# Tuning a minibinder against a glyoxalase-like protein

The target is a glyoxalase-like domain-containing protein from Pseudomonadota.

Target sequence: MSPLPLPSAVVFAKDVARLAAFYEAVAGLVARERAADHVVLETPGFQLVVHGLPKRVAAAIEIGVPPRVREDVPIKLALPVASIAEARRQAAALGGRIAPPARAWEARGFRACDGHDPEGNVFQVRETAGG

Starting minibinder, 94 residues: GRDDDELERRLLRAIRERARRFVRASGASPLESAQLAYAFDAIFRQQADRARARGRSLEEVFEKMARAIDRAIAEDKDGDAEDAFERFVEYLRR

Backbone model:
């Protein structure tokens, strides 16, 4: 009997390569597949698929700098990181943002902080607390 | 301000209702439906940002976009979601 598929999320992107590179750097995800219209990123126990929009649809969209944050989406990706401080530096360098340390909190054995990627999707990063 | 943000959220909900009608009328697959929902949201926000920068009303943005969506639905004859979306973009640009 084959193992069950990994839990996964799909993030739609105007710029697949840029958004995938963001999550690779910020959350340490490893690319398992790169195709013309998507990249499959992995961490133990989870896959993130960065999936492009159709080219004609993507061409009609412009992403600002900084991007408009999508605050009204009721789902938020939460990713483990080795260090929120390092993830924050990487996010800033790559067109996203993780909120300053004053906005971090602790729960259930981890420290967490919210941010957004370069296309404005909100996410959370988590590091082990009290280590 | 806060009143302007509330107006934008209300108008975005109305755009989303039209986007759902667009998706149904164009015969979009479930994958296409999700991709188009992203696109309609992004375009409205982009147009709203431009209107604010130029001192134009959010209601005018909504009306123009809604008419373009409604026209693309009304003129869709073959149920091809990408072709219908291209017509929407053309109408929006005029």

The site on the target combines nonpolar side chains (F12 on a strand, V57 and A60 on a helix, L53, P54 and I61 in loops) with charged ones, including R56, E62, R68 and D72. The binder meets it mainly through helix 2, with help from helices 1 and 4.

All structures and outcomes here are computed predictions, untested by experiment. Each mutant is built on and compared with the baseline, the best design so far.

## 1. L36->A

Does L36->A reduce the binder's affinity for the target?

Result: Yes, predicted affinity falls. This helix 2 leucine only grazes target V57, yet with alanine the binder cannot be placed reliably. So light a contact does not readily explain the loss.

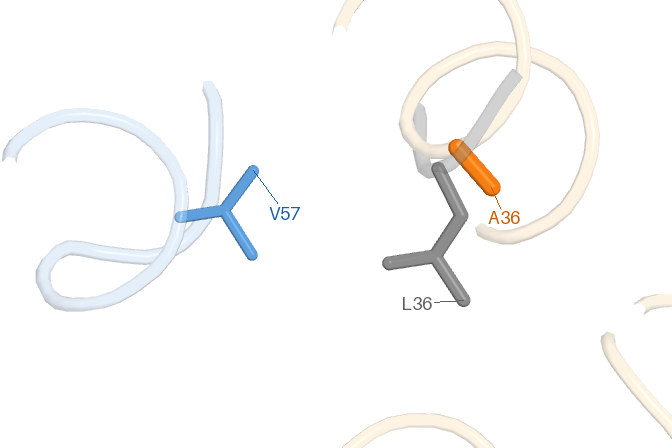
L36->A near target V57, with the old side chain gray, the new one orange and target residues blue. Here and below, any dashes link polar atoms that lie close in one sampled model; some don't hold up in repeat predictions, and the text doesn't count them.

## 2. R50->K

Would the R50->K mutant bind better or worse than the baseline?

Result: Neither; the prediction is about the same. Both side chains form a salt bridge from helix 2 to target E62, so either positive group seems to serve.

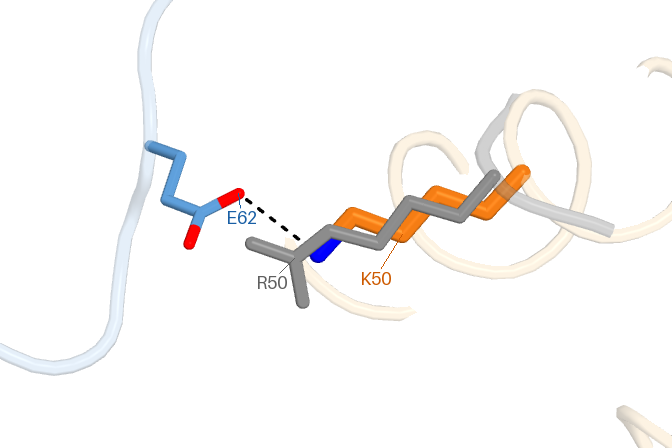
R50->K beside target E62.

## 3. L12->K

Is L12->K positive, negative or null for affinity?

Result: Most likely null, as modelled. On helix 1, lysine turns a faint contact with target D72 into a salt bridge. Binder R50 meanwhile loses its bridge to target E62, which may offset the gain.

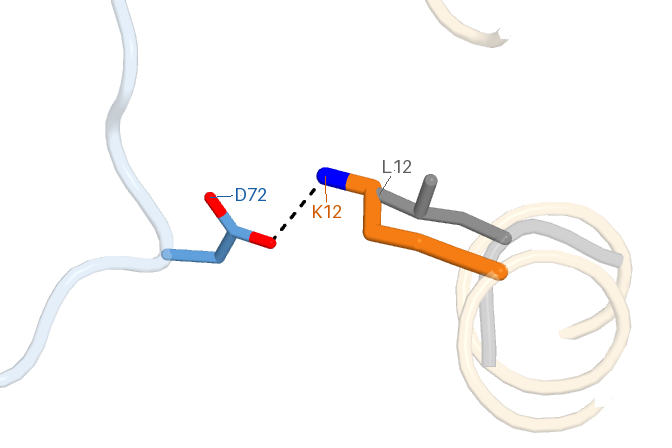
L12->K beside target D72.

## 4. E8->Q/Y38->L

Is E8->Q/Y38->L better, worse or the same for binding?

Result: Predicted to be worse, with no dependable binding arrangement. In the baseline, E8 on helix 1 pairs with target R68, while Y38 on helix 2 nestles among target F12, L53, I61 and R70 and hydrogen-bonds to target E119. Losing that ring and hydroxyl is a plausible cause, but neither replacement is tested alone.

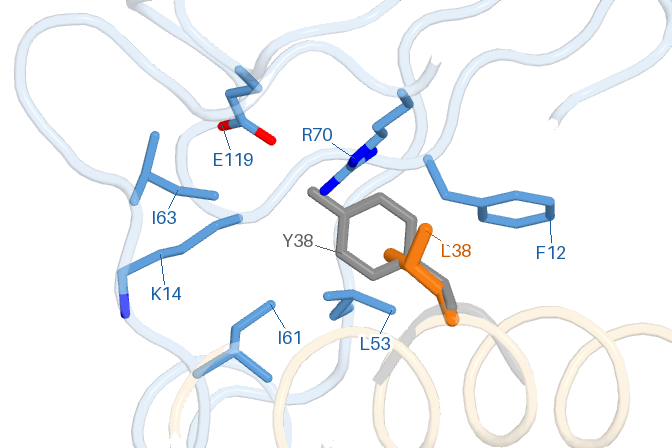
Y38->L among target F12, L53, I61, R70 and E119.

## 5. F85->Y

Does F85->Y weaken binding?

Result: No, computed affinity holds steady. The helix 4 phenylalanine lies against target V57 and A60. Tyrosine keeps the first contact and hydrogen-bonds to that residue's backbone but gives up the second, apparently an even trade.

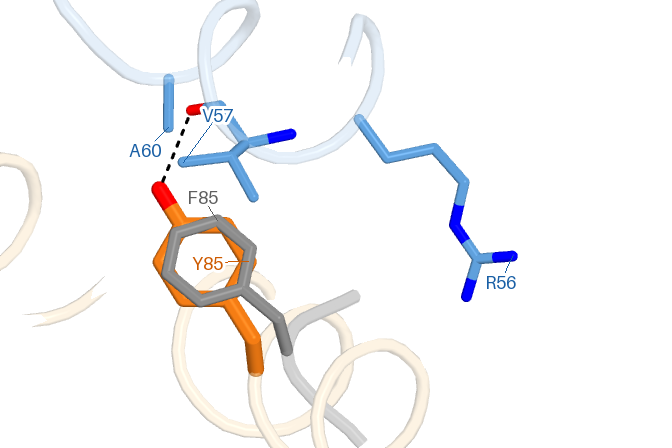
F85->Y near target R56, V57 and A60.

## 6. D83->T

Would D83->T bind better or worse than the baseline?

Result: Neither; expected binding is similar. Threonine on helix 4 makes no lasting target contact, and the salt bridges from binder D83 and E82 to target R56 both disappear. They seem dispensable here.

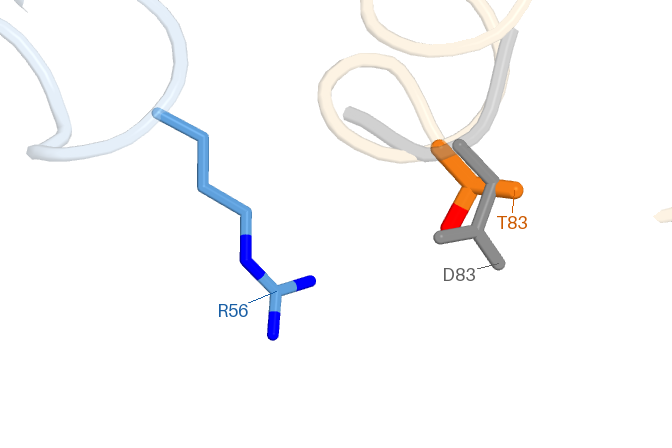
D83->T near target R56.

## 7. L12->V

How does L12->V rate for affinity: positive, negative or null?

Result: Null, by prediction. Valine, like leucine, only brushes target D72. With lysine also neutral, this helix 1 position looks tolerant, and the starting design remains the baseline.

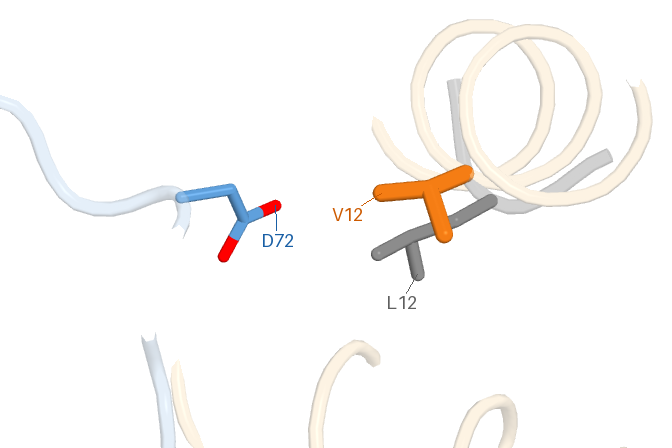
L12->V beside target D72.

## 8. R45->Y/Y91->L

Is R45->Y/Y91->L better, worse or the same as the baseline?

Result: Far better in predicted binding, and both replacements carry forward. On helix 2, R45 forms a salt bridge with target D72 but sits close to the positive target R68. Tyrosine gives up the bridge and rests against that arginine without repulsion, while binder I43 gains contact with target I61.

Position 91, on helix 4, has no consistent target contact before or after. Charge relief is the tempting explanation, but L91 could contribute through the binder's fold.

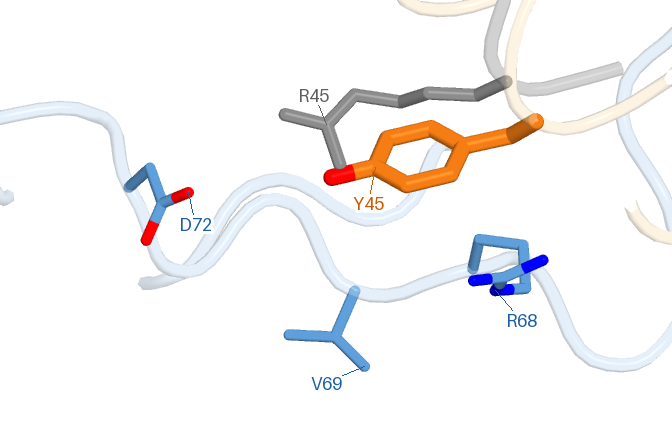
R45->Y near target R68, V69 and D72.

## 9. A34->G

Does A34->G reduce affinity?

Result: No, modelled affinity rises, and G34 joins the baseline. Removing this helix 2 methyl group leaves little contact with target F12. However, binder L31 now meets target H51, and binder Y38 and E82 gain backbone-mediated hydrogen bonds with target R70 and R56, respectively. Glycine usually destabilizes helices, but here it may let the surfaces settle together.

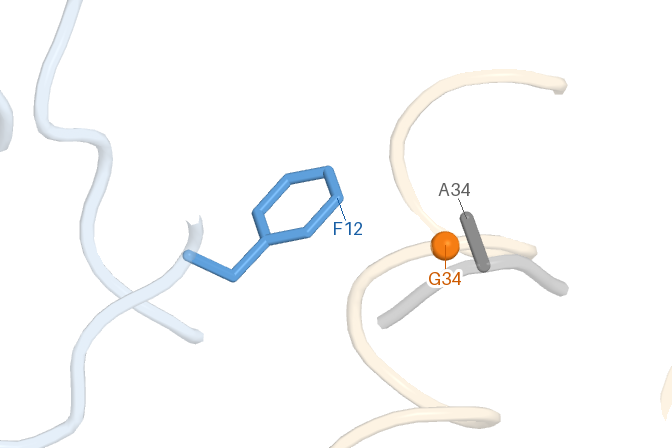
A34->G beside target F12.

## 10. E86->V

Would E86->V bind better or worse than the baseline?

Result: Better, by prediction, so V86 is kept. This helix 4 position loses its salt bridge to target R56 but still leans on it, perhaps because valine suits arginine's hydrocarbon stem. Binder Y38 gains a hydrogen bond to target N121, and contact with target I61 passes from binder Y38 to F85.

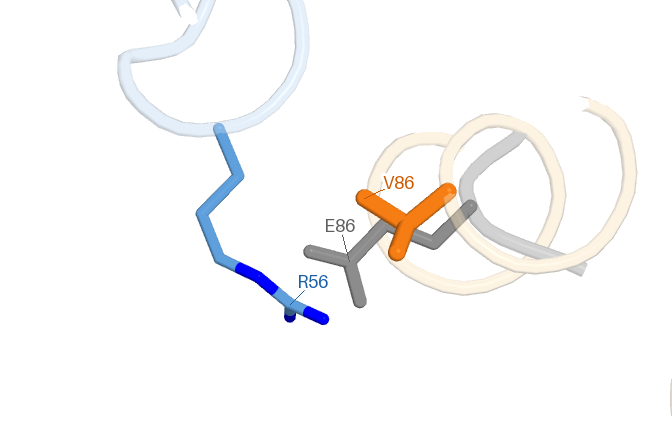
E86->V beside target R56.

## 11. E82->W

Is E82->W positive, negative or null for affinity?

Result: Most likely negative, as computed. E82 on helix 4 touches target P54 and R56 and hydrogen-bonds to the latter's backbone. Tryptophan trades target R56 for V57, and binder Q35, L36 and Y38 each lose an interaction, although Q46 gains one. The large ring may unsettle helix 2's fit.

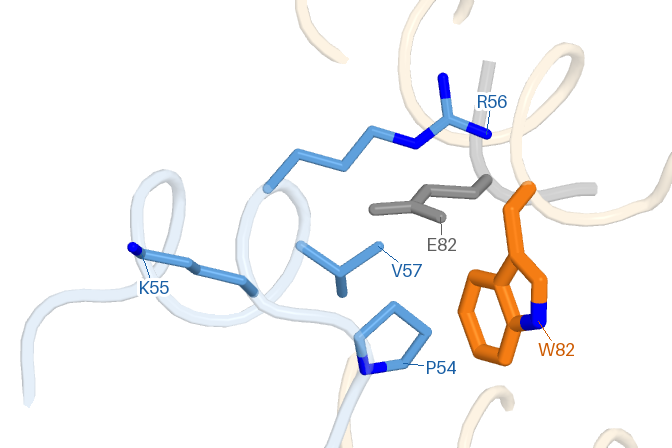
E82->W near target P54, K55, R56 and V57.

## 12. A39->M

Is A39->M better, worse or the same for binding?

Result: Worse in the prediction. The helix 2 alanine scarcely reaches target V57 and I61, whereas methionine presses against both, plus target L53 and P54. But binder Y38 loses hydrogen bonds to target N121 and the F12 backbone, and binder L36 leaves target V57. The added bulk may act as a wedge.

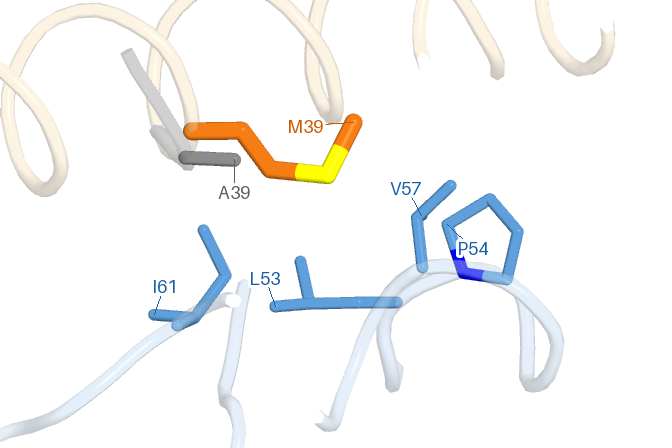
A39->M among target L53, P54, V57 and I61.

## 13. Q46->R/E82->M

Does Q46->R/E82->M lower affinity?

Result: Yes, expected affinity drops. Arginine adds a salt bridge to helix 2's existing contact with target E62. Methionine reaches target V57 but loses the hydrogen bond to target R56's backbone. Binder D80 gains a bridge to that arginine, while binder L31 and L36 lose contacts. Neither replacement can be blamed individually.

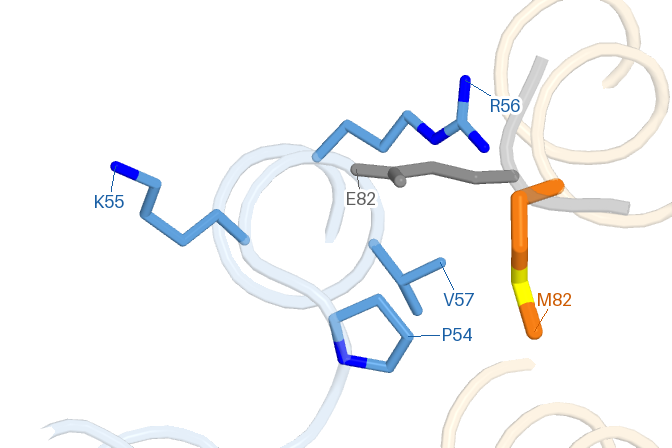
E82->M near target P54, K55, R56 and V57.

## 14. L36->I/E82->Y

Would L36->I/E82->Y bind better or worse than the baseline?

Result: Worse, as modelled. Isoleucine loses leucine's contact with target V57. Tyrosine picks up that residue but forfeits the hydrogen bond to target R56's backbone. Every replacement of binder E82 so far loses this bond, suggesting it matters, though I36 may share the cost here.

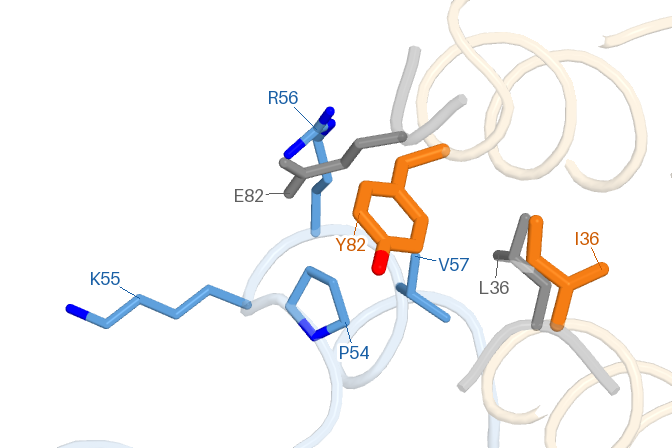
L36->I/E82->Y with target P54, K55, R56 and V57.

## 15. Q46->K

How does Q46->K rate: positive, negative or null?

Result: Most likely null for predicted affinity. Lysine keeps glutamine's contact with target E62 and adds a salt bridge. The cost of pulling both charges away from water may cancel their attraction.

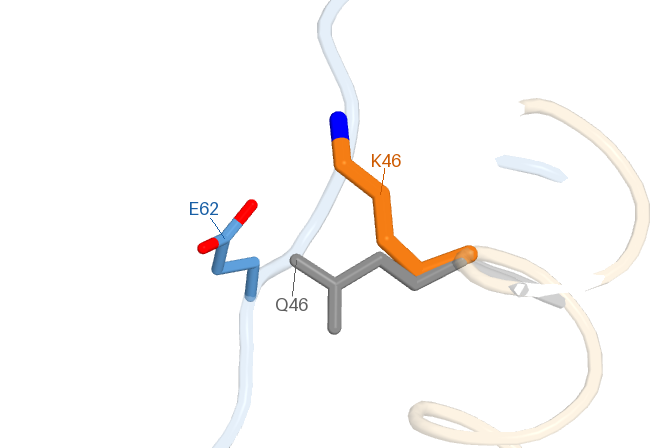
Q46->K beside target E62.

## 16. Q35->W

Is Q35->W better, worse or the same as the baseline?

Result: About the same in computed binding. On helix 2, tryptophan retains target F12 and P54 and adds V57, but gives up target L53 and a hydrogen bond to the G52 backbone. Gains and losses elsewhere seem to balance. Binder L36 leaves target V57 here too, so losing that contact need not hurt.

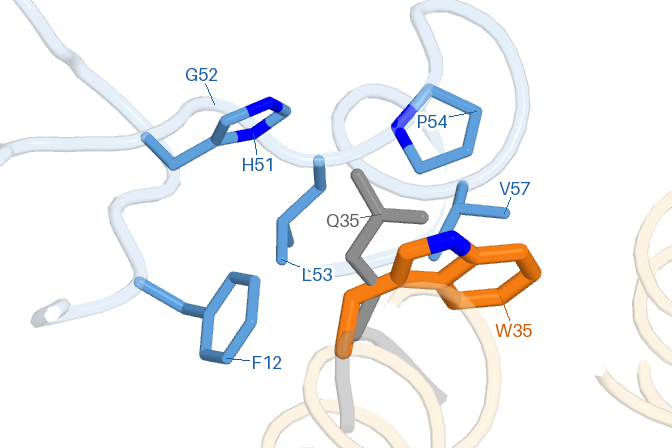
Q35->W among target F12, G52, L53, P54 and V57.

## What the target wants

The best design carries A34->G/R45->Y/E86->V/Y91->L. It has a confidently modelled interface and is predicted to bind far better than the start.

Final sequence: GRDDDELERRLLRAIRERARRFVRASGASPLESGQLAYAFDAIFYQQADRARARGRSLEEVFEKMARAIDRAIAEDKDGDAEDAFVRFVELLRR

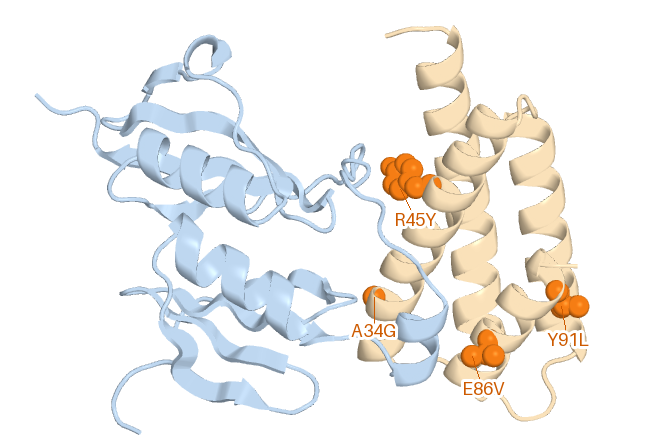
The final complex, with the target pale blue, the binder pale orange and side chains that differ from the start as orange spheres.

The predictions favor an interface carried by binder helix 2. Tyrosine at 38 offers a ring to target F12 and L53 and hydrogen bonds to target E119 and N121. Around it, they favor small residues at 34 and 39 and leucine at 36, while nonpolar A42 and I43 cover target I61. An uncharged aromatic at 45, facing target R68, is favored in combination with leucine at 91.

On binder helix 4, the preferred partners for target R56 are glutamate at 82 and valine at 86, with either phenylalanine or tyrosine at 85 against target V57. The predictions discourage bulk at 39, large hydrophobic residues at 82 and trimming 36 to alanine. Extra salt bridges from binder positions 12 and 46 bring no predicted gain.